Client: The target is thioredoxin, with this sequence: MSDLVIEANSDNFGKIIEQGISLVDFWAPWCGPCKMQVPILEELAAETRDEARILKVNVDEAEDVAMKYGIQAIPTLILFKDGREVRRFVGVQSGESLANAITAQS

The starting minibinder is: DDELIELILRIALPYFEGGPLDEADLEWFARNYDVGRAAYEANPALRERLYRRYGLTAVEVENILSAIEYQLRRAARRQ

Structure prediction before any mutation:
């Protein structure tokens, strides 16, 4: 069920986002709104399985990744295409908004 | 307690888009955030009053509070 959202960390993050479309959720376990985002991402991952990868990065465990992308608030979602940041969303986002952004990059 | 969470939101609103808090605001939040957050969580009538007062949804307030907490935790780790 939650297997569709990929857990990314310092070791695998760069490889996963290197090619294709990746939507990355920067989150932490203590973050209430981040938990609101989880079921939205699970549904999105199922809907966009052939278009994009949906990742989550725990900012407490991958501080270097969070620093690299200048994360100042969570949740923050970043859309990558072929390793390049193409769009950024601060705060909880609807599945419709995220799906539209993914499709725009396809 | 009620007045404290209201003050937290007033200070935090300029940072809503996730910009870094300045040092004075971080120090103030380090002293006051936990008490204000607890009051916010414990009191549904307070939450509804704040939503109406600031024109914010519950989710938007939670986003603001989480942004403050993230920056507080990050600052504490760097010390």
């Amino acid at each position: 069920m939650s297997d569709l959202v990929i857990e990314a960390n310092s070791d695998n993050f760069g490889k996963i986002i290197e090619q294709g479309i990746s939507l990355v959720d920067f989150w932490a376990p203590w973050c209430g709104p981040c938990k609101m985002q989880v079921p939205i991402l699970e549904e999105l991952a199922a809907e966009t399985r052939d278009e994009a990868r949906i990742l989550k990065v725990n900012v407490d465990e991958a501080e270097d990744v969070a620093m690299k992308y200048g994360i100042q608030a969570i949740p923050t979602l970043i859309l990558f295409k072929d390793g390049r940041e193409v769009r950024r969303f601060v705060g909880v986002q609807s599945g419709e908004s995220l799906a539209n952004a993914i499709t725009a990059q396809s | 307690d009620d007045e404290l969470i209201e003050l937290i939101l007033r200070i935090a609103l300029p940072y809503f888009e996730g910009g870094p808090l300045d040092e004075a605001d971080l120090e103030w939040f380090a002293r006051n955030y936990d008490v204000g957050r607890a009051a916010y969580e414990a009191n549904p009538a307070l939450r509804e009053r704040l939503y109406r007062r600031y024109g914010l949804t519950a989710v938007e307030v939670e986003n603001i509070l989480s942004a403050i907490e993230y920056q507080l935790r990050r600052a504490a780790r760097r010390q």

Consultant: All structures and binding outcomes here are computational predictions, not laboratory measurements.

Client: The first trial makes E17→R/Y51→F/V59→E/Q71→R in the binder. What happens?

Consultant: The calculation disfavors it, so the starting design remains the template, the best design so far on which each trial builds. Binder Q71 hydrogen-bonds to the backbone of target Q72, whereas R71 only grazes that residue. E59 still meets target V92, but puts a charge against a hydrophobic side chain. Either could be costly, while R17 and F51 make no lasting contact.

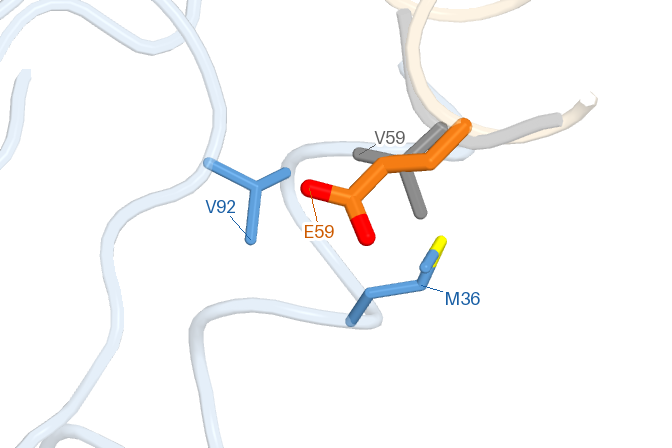
Binder V59→E beside target M36 and V92, with the old side chain gray, the new one orange and target residues blue. Each close-up shows one of several predicted models, with close polar atoms joined by dashes; the text follows the consensus of the predictions, so the two can differ.

Client: What about E62→Y/N63→I, in the binder's fourth helix?

Consultant: That pair is predicted to be very damaging. Y62 keeps the contact with target P33, and I63 touches P33 as well as G91. However, binder P20 leaves target Q72 and binder V59 leaves target V92, so the bulkier, greasier pair may shift how the binder sits.

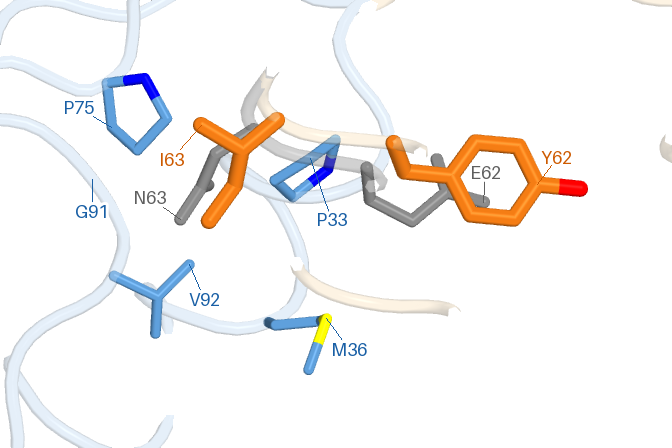
Binder E62→Y/N63→I with target P33, M36, P75, G91 and V92.

Client: And Y15→F, in the first helix?

Consultant: It is favored and becomes the template. Y15 has no stable contact, while F15 rests against target Q72. Removing the hydroxyl probably lets the ring settle there more easily. Elsewhere, binder R77 gains a hydrogen bond to the backbone of target D60, while binder P20 and R74 lose their contacts with Q72.

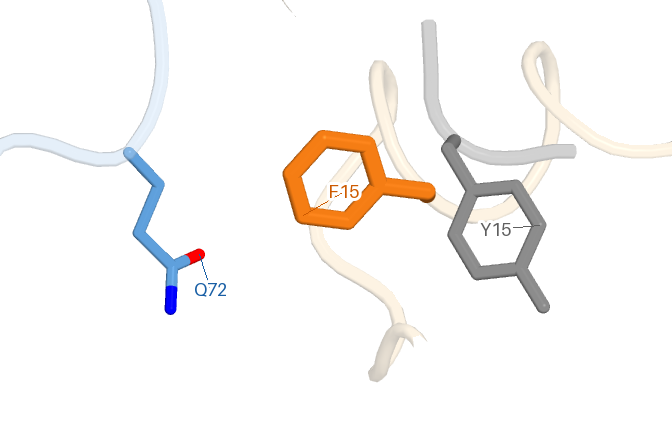
Binder Y15→F next to target Q72.

Client: How does F15→L/E62→R/R73→Q/R74→A fare?

Consultant: The calculation strongly disfavors it. In the template, these positions touch target Q72, P33, W30 and the I71 backbone, respectively. The mutant cannot be placed reliably on the target, so there are no new contacts to compare, and no single mutation can be blamed.

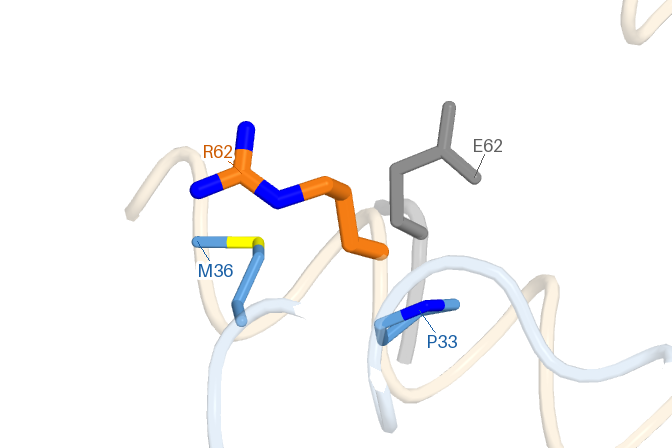
Binder E62→R with target P33 and M36.

Client: What does R77→K do?

Consultant: It is predicted to be tolerated, with no real change, and the template keeps R77. Lysine preserves the fourth helix's salt bridges to target D60 and E63, though not the hydrogen bond to the D60 backbone. Positive charge seems to be what matters at this acidic patch.

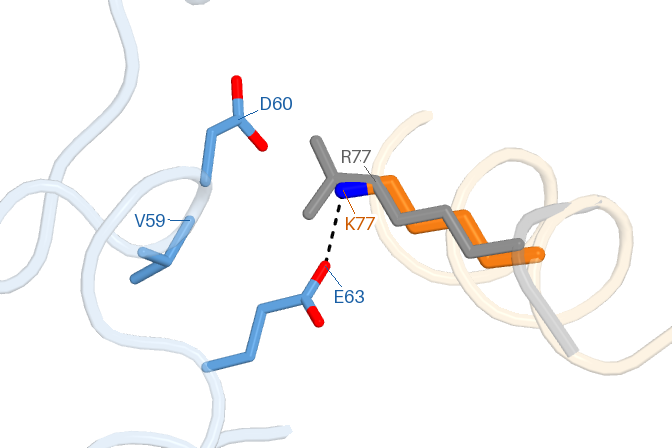
Binder R77→K with target V59, D60 and E63.

Client: What comes of P14→A/F15→E/F16→R/E69→M?

Consultant: Heavy damage is predicted. Binder F15 and F16 lie against target Q72 and V90, and their charged replacements hold neither contact. Position 14 stays off the target, and M69 touches target W30 as E69 does. Lost aromatic packing in the first helix is a plausible cause, though this trial does not isolate it.

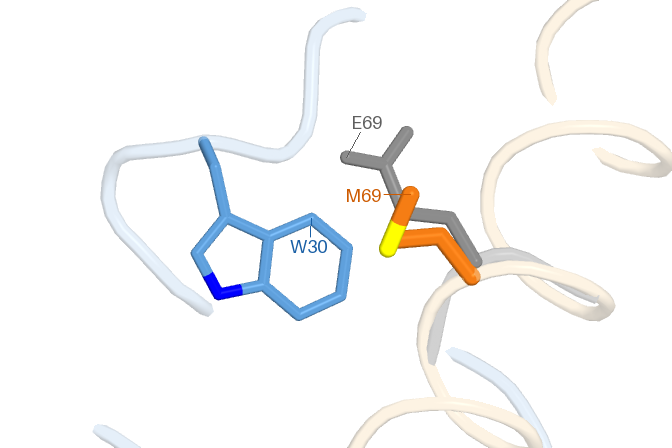
Binder E69→M beside target W30.

Client: And F16→Y/W28→V?

Consultant: This is predicted to be advantageous, and both mutations enter the template. Y16 keeps an aromatic ring on target V90 and also reaches A73. Position 28, in the second helix, has no persistent target contact before or after. The wider reach of tyrosine may explain the gain, but V28 could contribute through the binder's own fold.

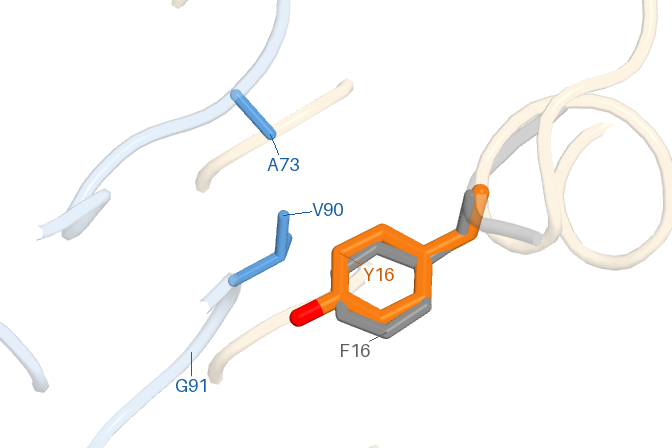
Binder F16→Y with target A73, V90 and G91.

Client: What is the effect of E6→D?

Consultant: The calculation is indifferent, so E6 stays. This first-helix position does not engage the target with either residue, and the mutation shortens the side chain while keeping its charge.

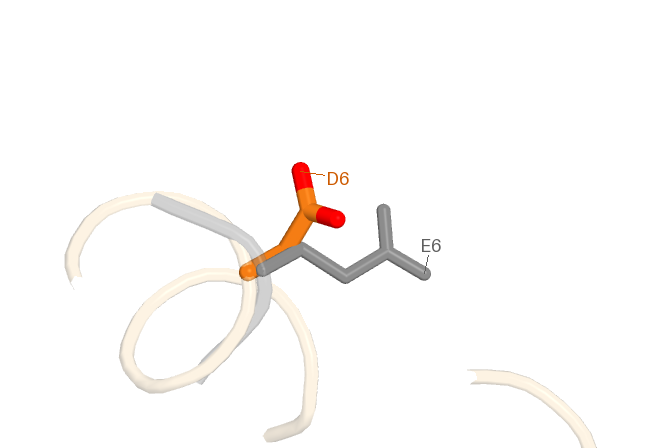
Binder E6→D, with no target residue near enough to draw.

Client: And D25→T, in the second helix?

Consultant: It comes out as tolerated, without benefit, and is not carried forward. Neither residue holds a contact with thioredoxin, which probably explains why removing the charge matters so little.

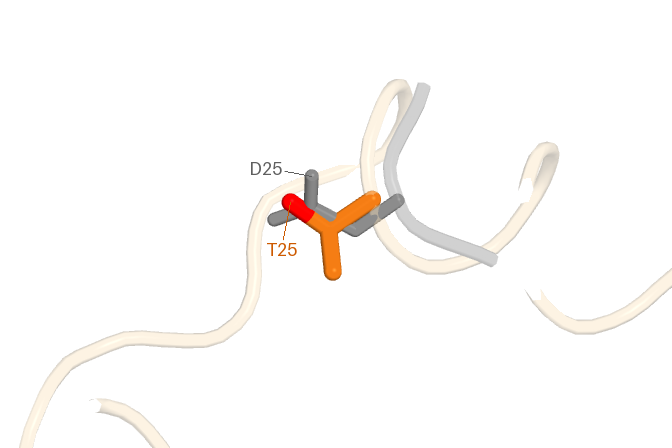
Binder D25→T, with no target residue within drawing range.

Client: What happens with R73→V?

Consultant: It is strongly disfavored. V73 still touches target W30, but a short, branched side chain probably cannot cover the indole ring as arginine can, and it offers no cation to the aromatic face. Valine is also less suited to a helix. Binder V59 loses target V92 while Y70 gains target A73, suggesting that the fourth helix shifts.

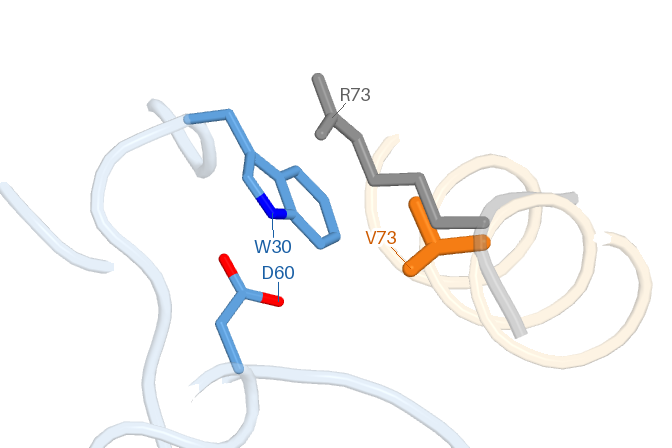
Binder R73→V with target W30 and D60.

Client: How about Y16→M/V35→L/G36→L/R47→F?

Consultant: The set is predicted to be damaging. M16 gives up the tyrosine's contacts with target A73 and V90, and the other positions, in the second and third helices, remain off the interface. New contacts appear, including binder E62 with target M36 and a hydrogen bond from binder S66 to the target I74 backbone, but apparently do not compensate. Losing the ring is a likely cause, although effects on the fold are possible.

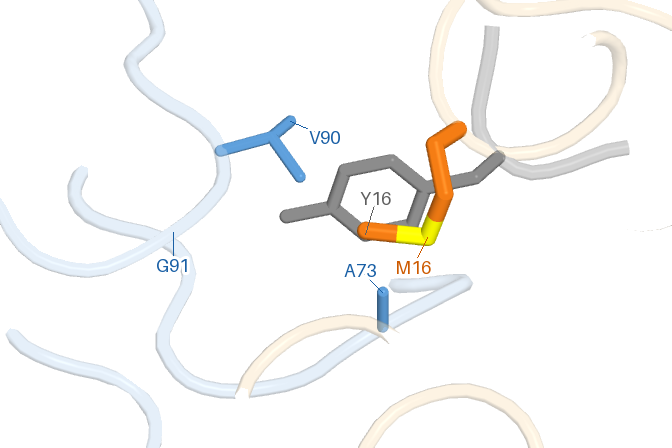
Binder Y16→M with target A73, V90 and G91.

Client: What does the calculation make of R74→L?

Consultant: It treats the mutation as neutral, and the template is unchanged. In the current template, R74 hydrogen-bonds to target Q72 and the I71 backbone. Leucine loses these bonds, while binder Y70 picks up target A73. Exposed hydrogen bonds may bring little net gain because water can satisfy the same groups.

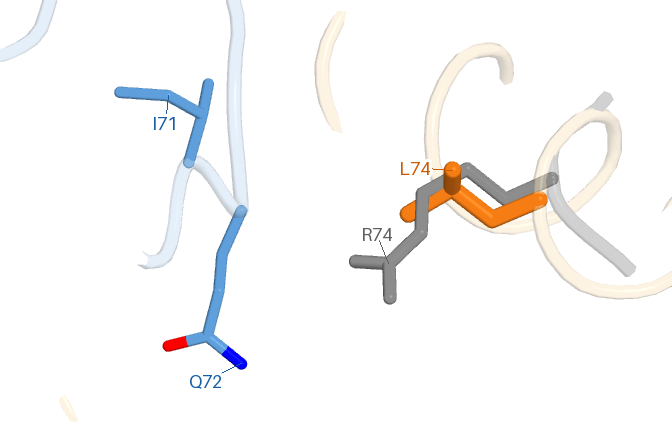
Binder R74→L with target I71 and Q72.

Client: And F15→D?

Consultant: That mutation is predicted to be severely damaging. The phenyl ring's contact with target Q72 disappears, and aspartate makes none in its place. Since nothing else is mutated, position 15 itself matters here, probably because a small charged group cannot replace the ring's packing. This also fits the earlier trial containing F15→E.

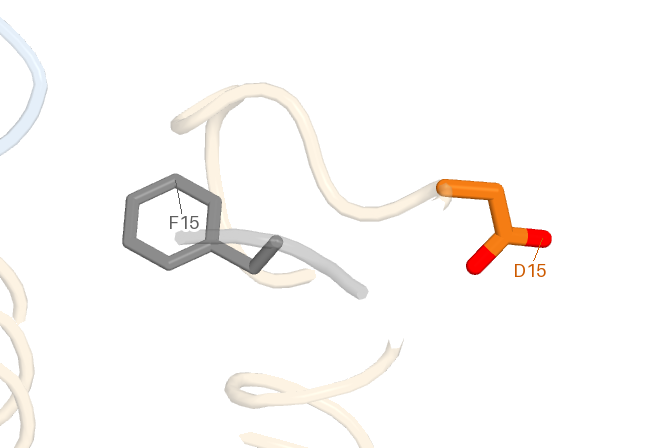
Binder F15→D, with the old binder laid onto the new pose and no target residue close enough to draw.

Client: What follows from Y70→M/R73→I?

Consultant: The pair is disfavored by a wide margin. Binder Y70 sits among target W30, V59, I71, Q72 and I74 and hydrogen-bonds to the I71 backbone. Methionine keeps those neighbors and adds A73, but loses the bond. I73 still meets W30, yet is branched and uncharged like the valine tried there. It could account for much of the loss, so the cost of M70 is uncertain.

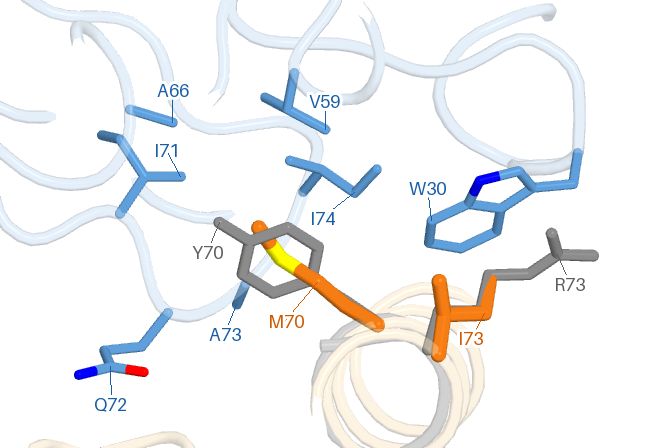
Binder Y70→M/R73→I with target W30, V59, A66, I71, Q72, A73 and I74.

Client: What about D22→A/R74→L?

Consultant: Together they are predicted to be tolerated, leaving things about level, and neither is kept. Loop position 22 makes no regular target contact either way. L74 again drops the hydrogen bonds to target I71 and Q72, supporting the inference that they are dispensable.

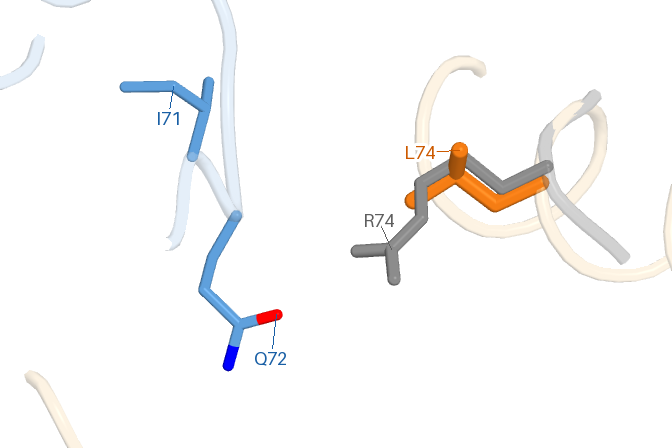
Binder R74→L shown alongside target I71 and Q72.

Client: And A12→G/E27→A/V35→R/N63→E?

Consultant: The calculation favors this set, which becomes the template. Binder N63 touches target G91; E63 retains that contact, adds target P33 and hydrogen-bonds to the backbone of target V92. Binder S66, meanwhile, loses P33. The longer glutamate plausibly brings its carboxylate within reach of the loop's backbone amide. Positions 12, 27 and 35 stay off the target, but their mutations arrive together with N63→E, so it cannot take sole credit.

Client: For comparison, the trial just before that one makes E62→S/S66→E/A67→F/R74→K on the preceding template. How does it fare?

Consultant: It is heavily disfavored, and none of it is carried forward. In that template, binder E62 and S66 lie against target P33, A67 against target A73, and R74 bonds to target I71 and Q72. No dependable bound arrangement emerges for the mutant. Larger side chains at 66 and 67 may crowd a close approach, but no new contacts are available to confirm that.

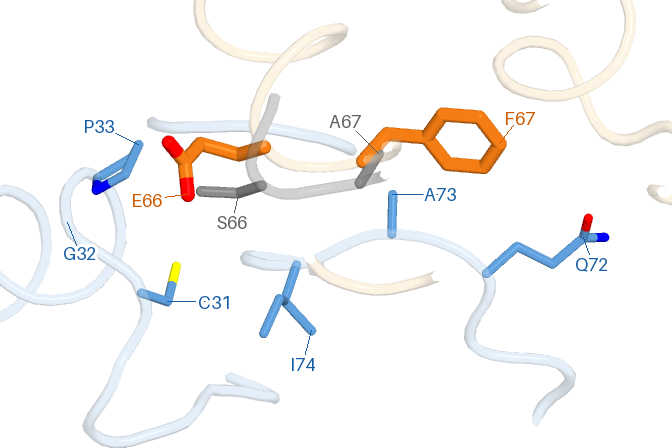
Binder S66→E/A67→F with target C31, G32, P33, Q72, A73 and I74.

Client: Which of A12→G/E27→A/V35→R/N63→E are carried forward?

Consultant: All of them, joining F15, Y16 and V28 in the template.

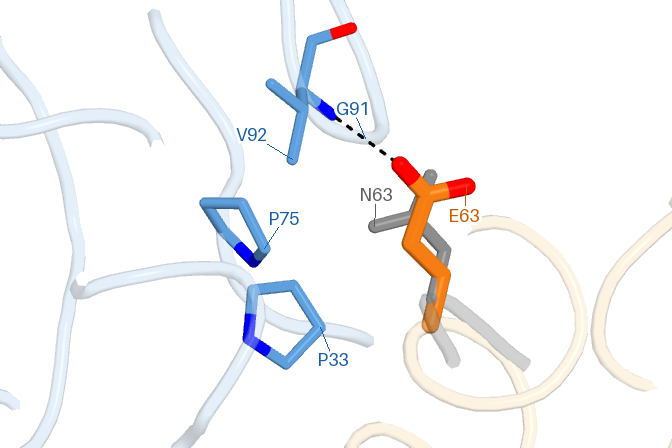
Binder N63→E with target P33, P75, G91 and V92.

Client: Which design is best overall?

Consultant: The one carrying A12→G/Y15→F/F16→Y/E27→A/W28→V/V35→R/N63→E. It is strongly favored over the start, and its interface is predicted with confidence. Its sequence is: DDELIELILRIGLPFYEGGPLDEADLAVFARNYDRGRAAYEANPALRERLYRRYGLTAVEVEEILSAIEYQLRRAARRQ

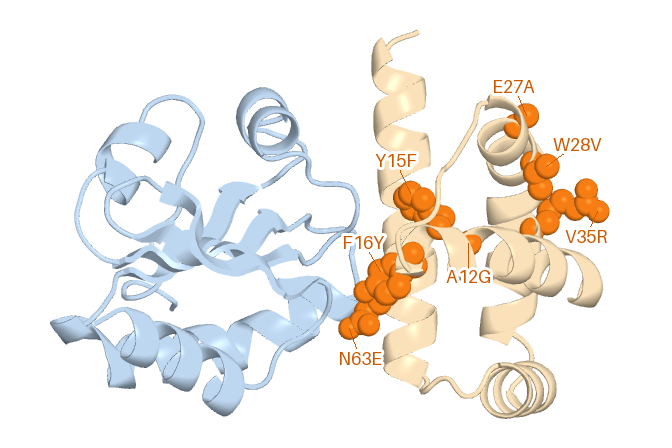
The whole final complex, with the target pale blue, the binder pale orange and side chains that differ from the start as orange spheres.

Client: What does this target want from a binder?

Consultant: The predictions favor an interface carried mainly by the fourth helix. Binder Y70 occupies the largely hydrophobic patch around target W30, V59 and I71, with E69 and a long, positive R73 against W30. Arginine or lysine at 77 pairs with target D60 and E63. Binder Q71 and E63 hydrogen-bond to the target backbone at Q72 and V92, while small A67 fits against target A73. In the first helix, the favored residues are aromatic: phenylalanine at 15, although its direct contact does not persist in the final model, and tyrosine at 16, against target A73 and V90.

Binder positions 6, 22, 25 and 74 tolerate the substitutions tried. The predictions argue against aspartate at 15 and valine at 73. Less certainly, because those mutations come in groups, they also disfavor removing the ring at 16, placing bulky hydrophobic residues at 62 and 63, and enlarging 66 and 67.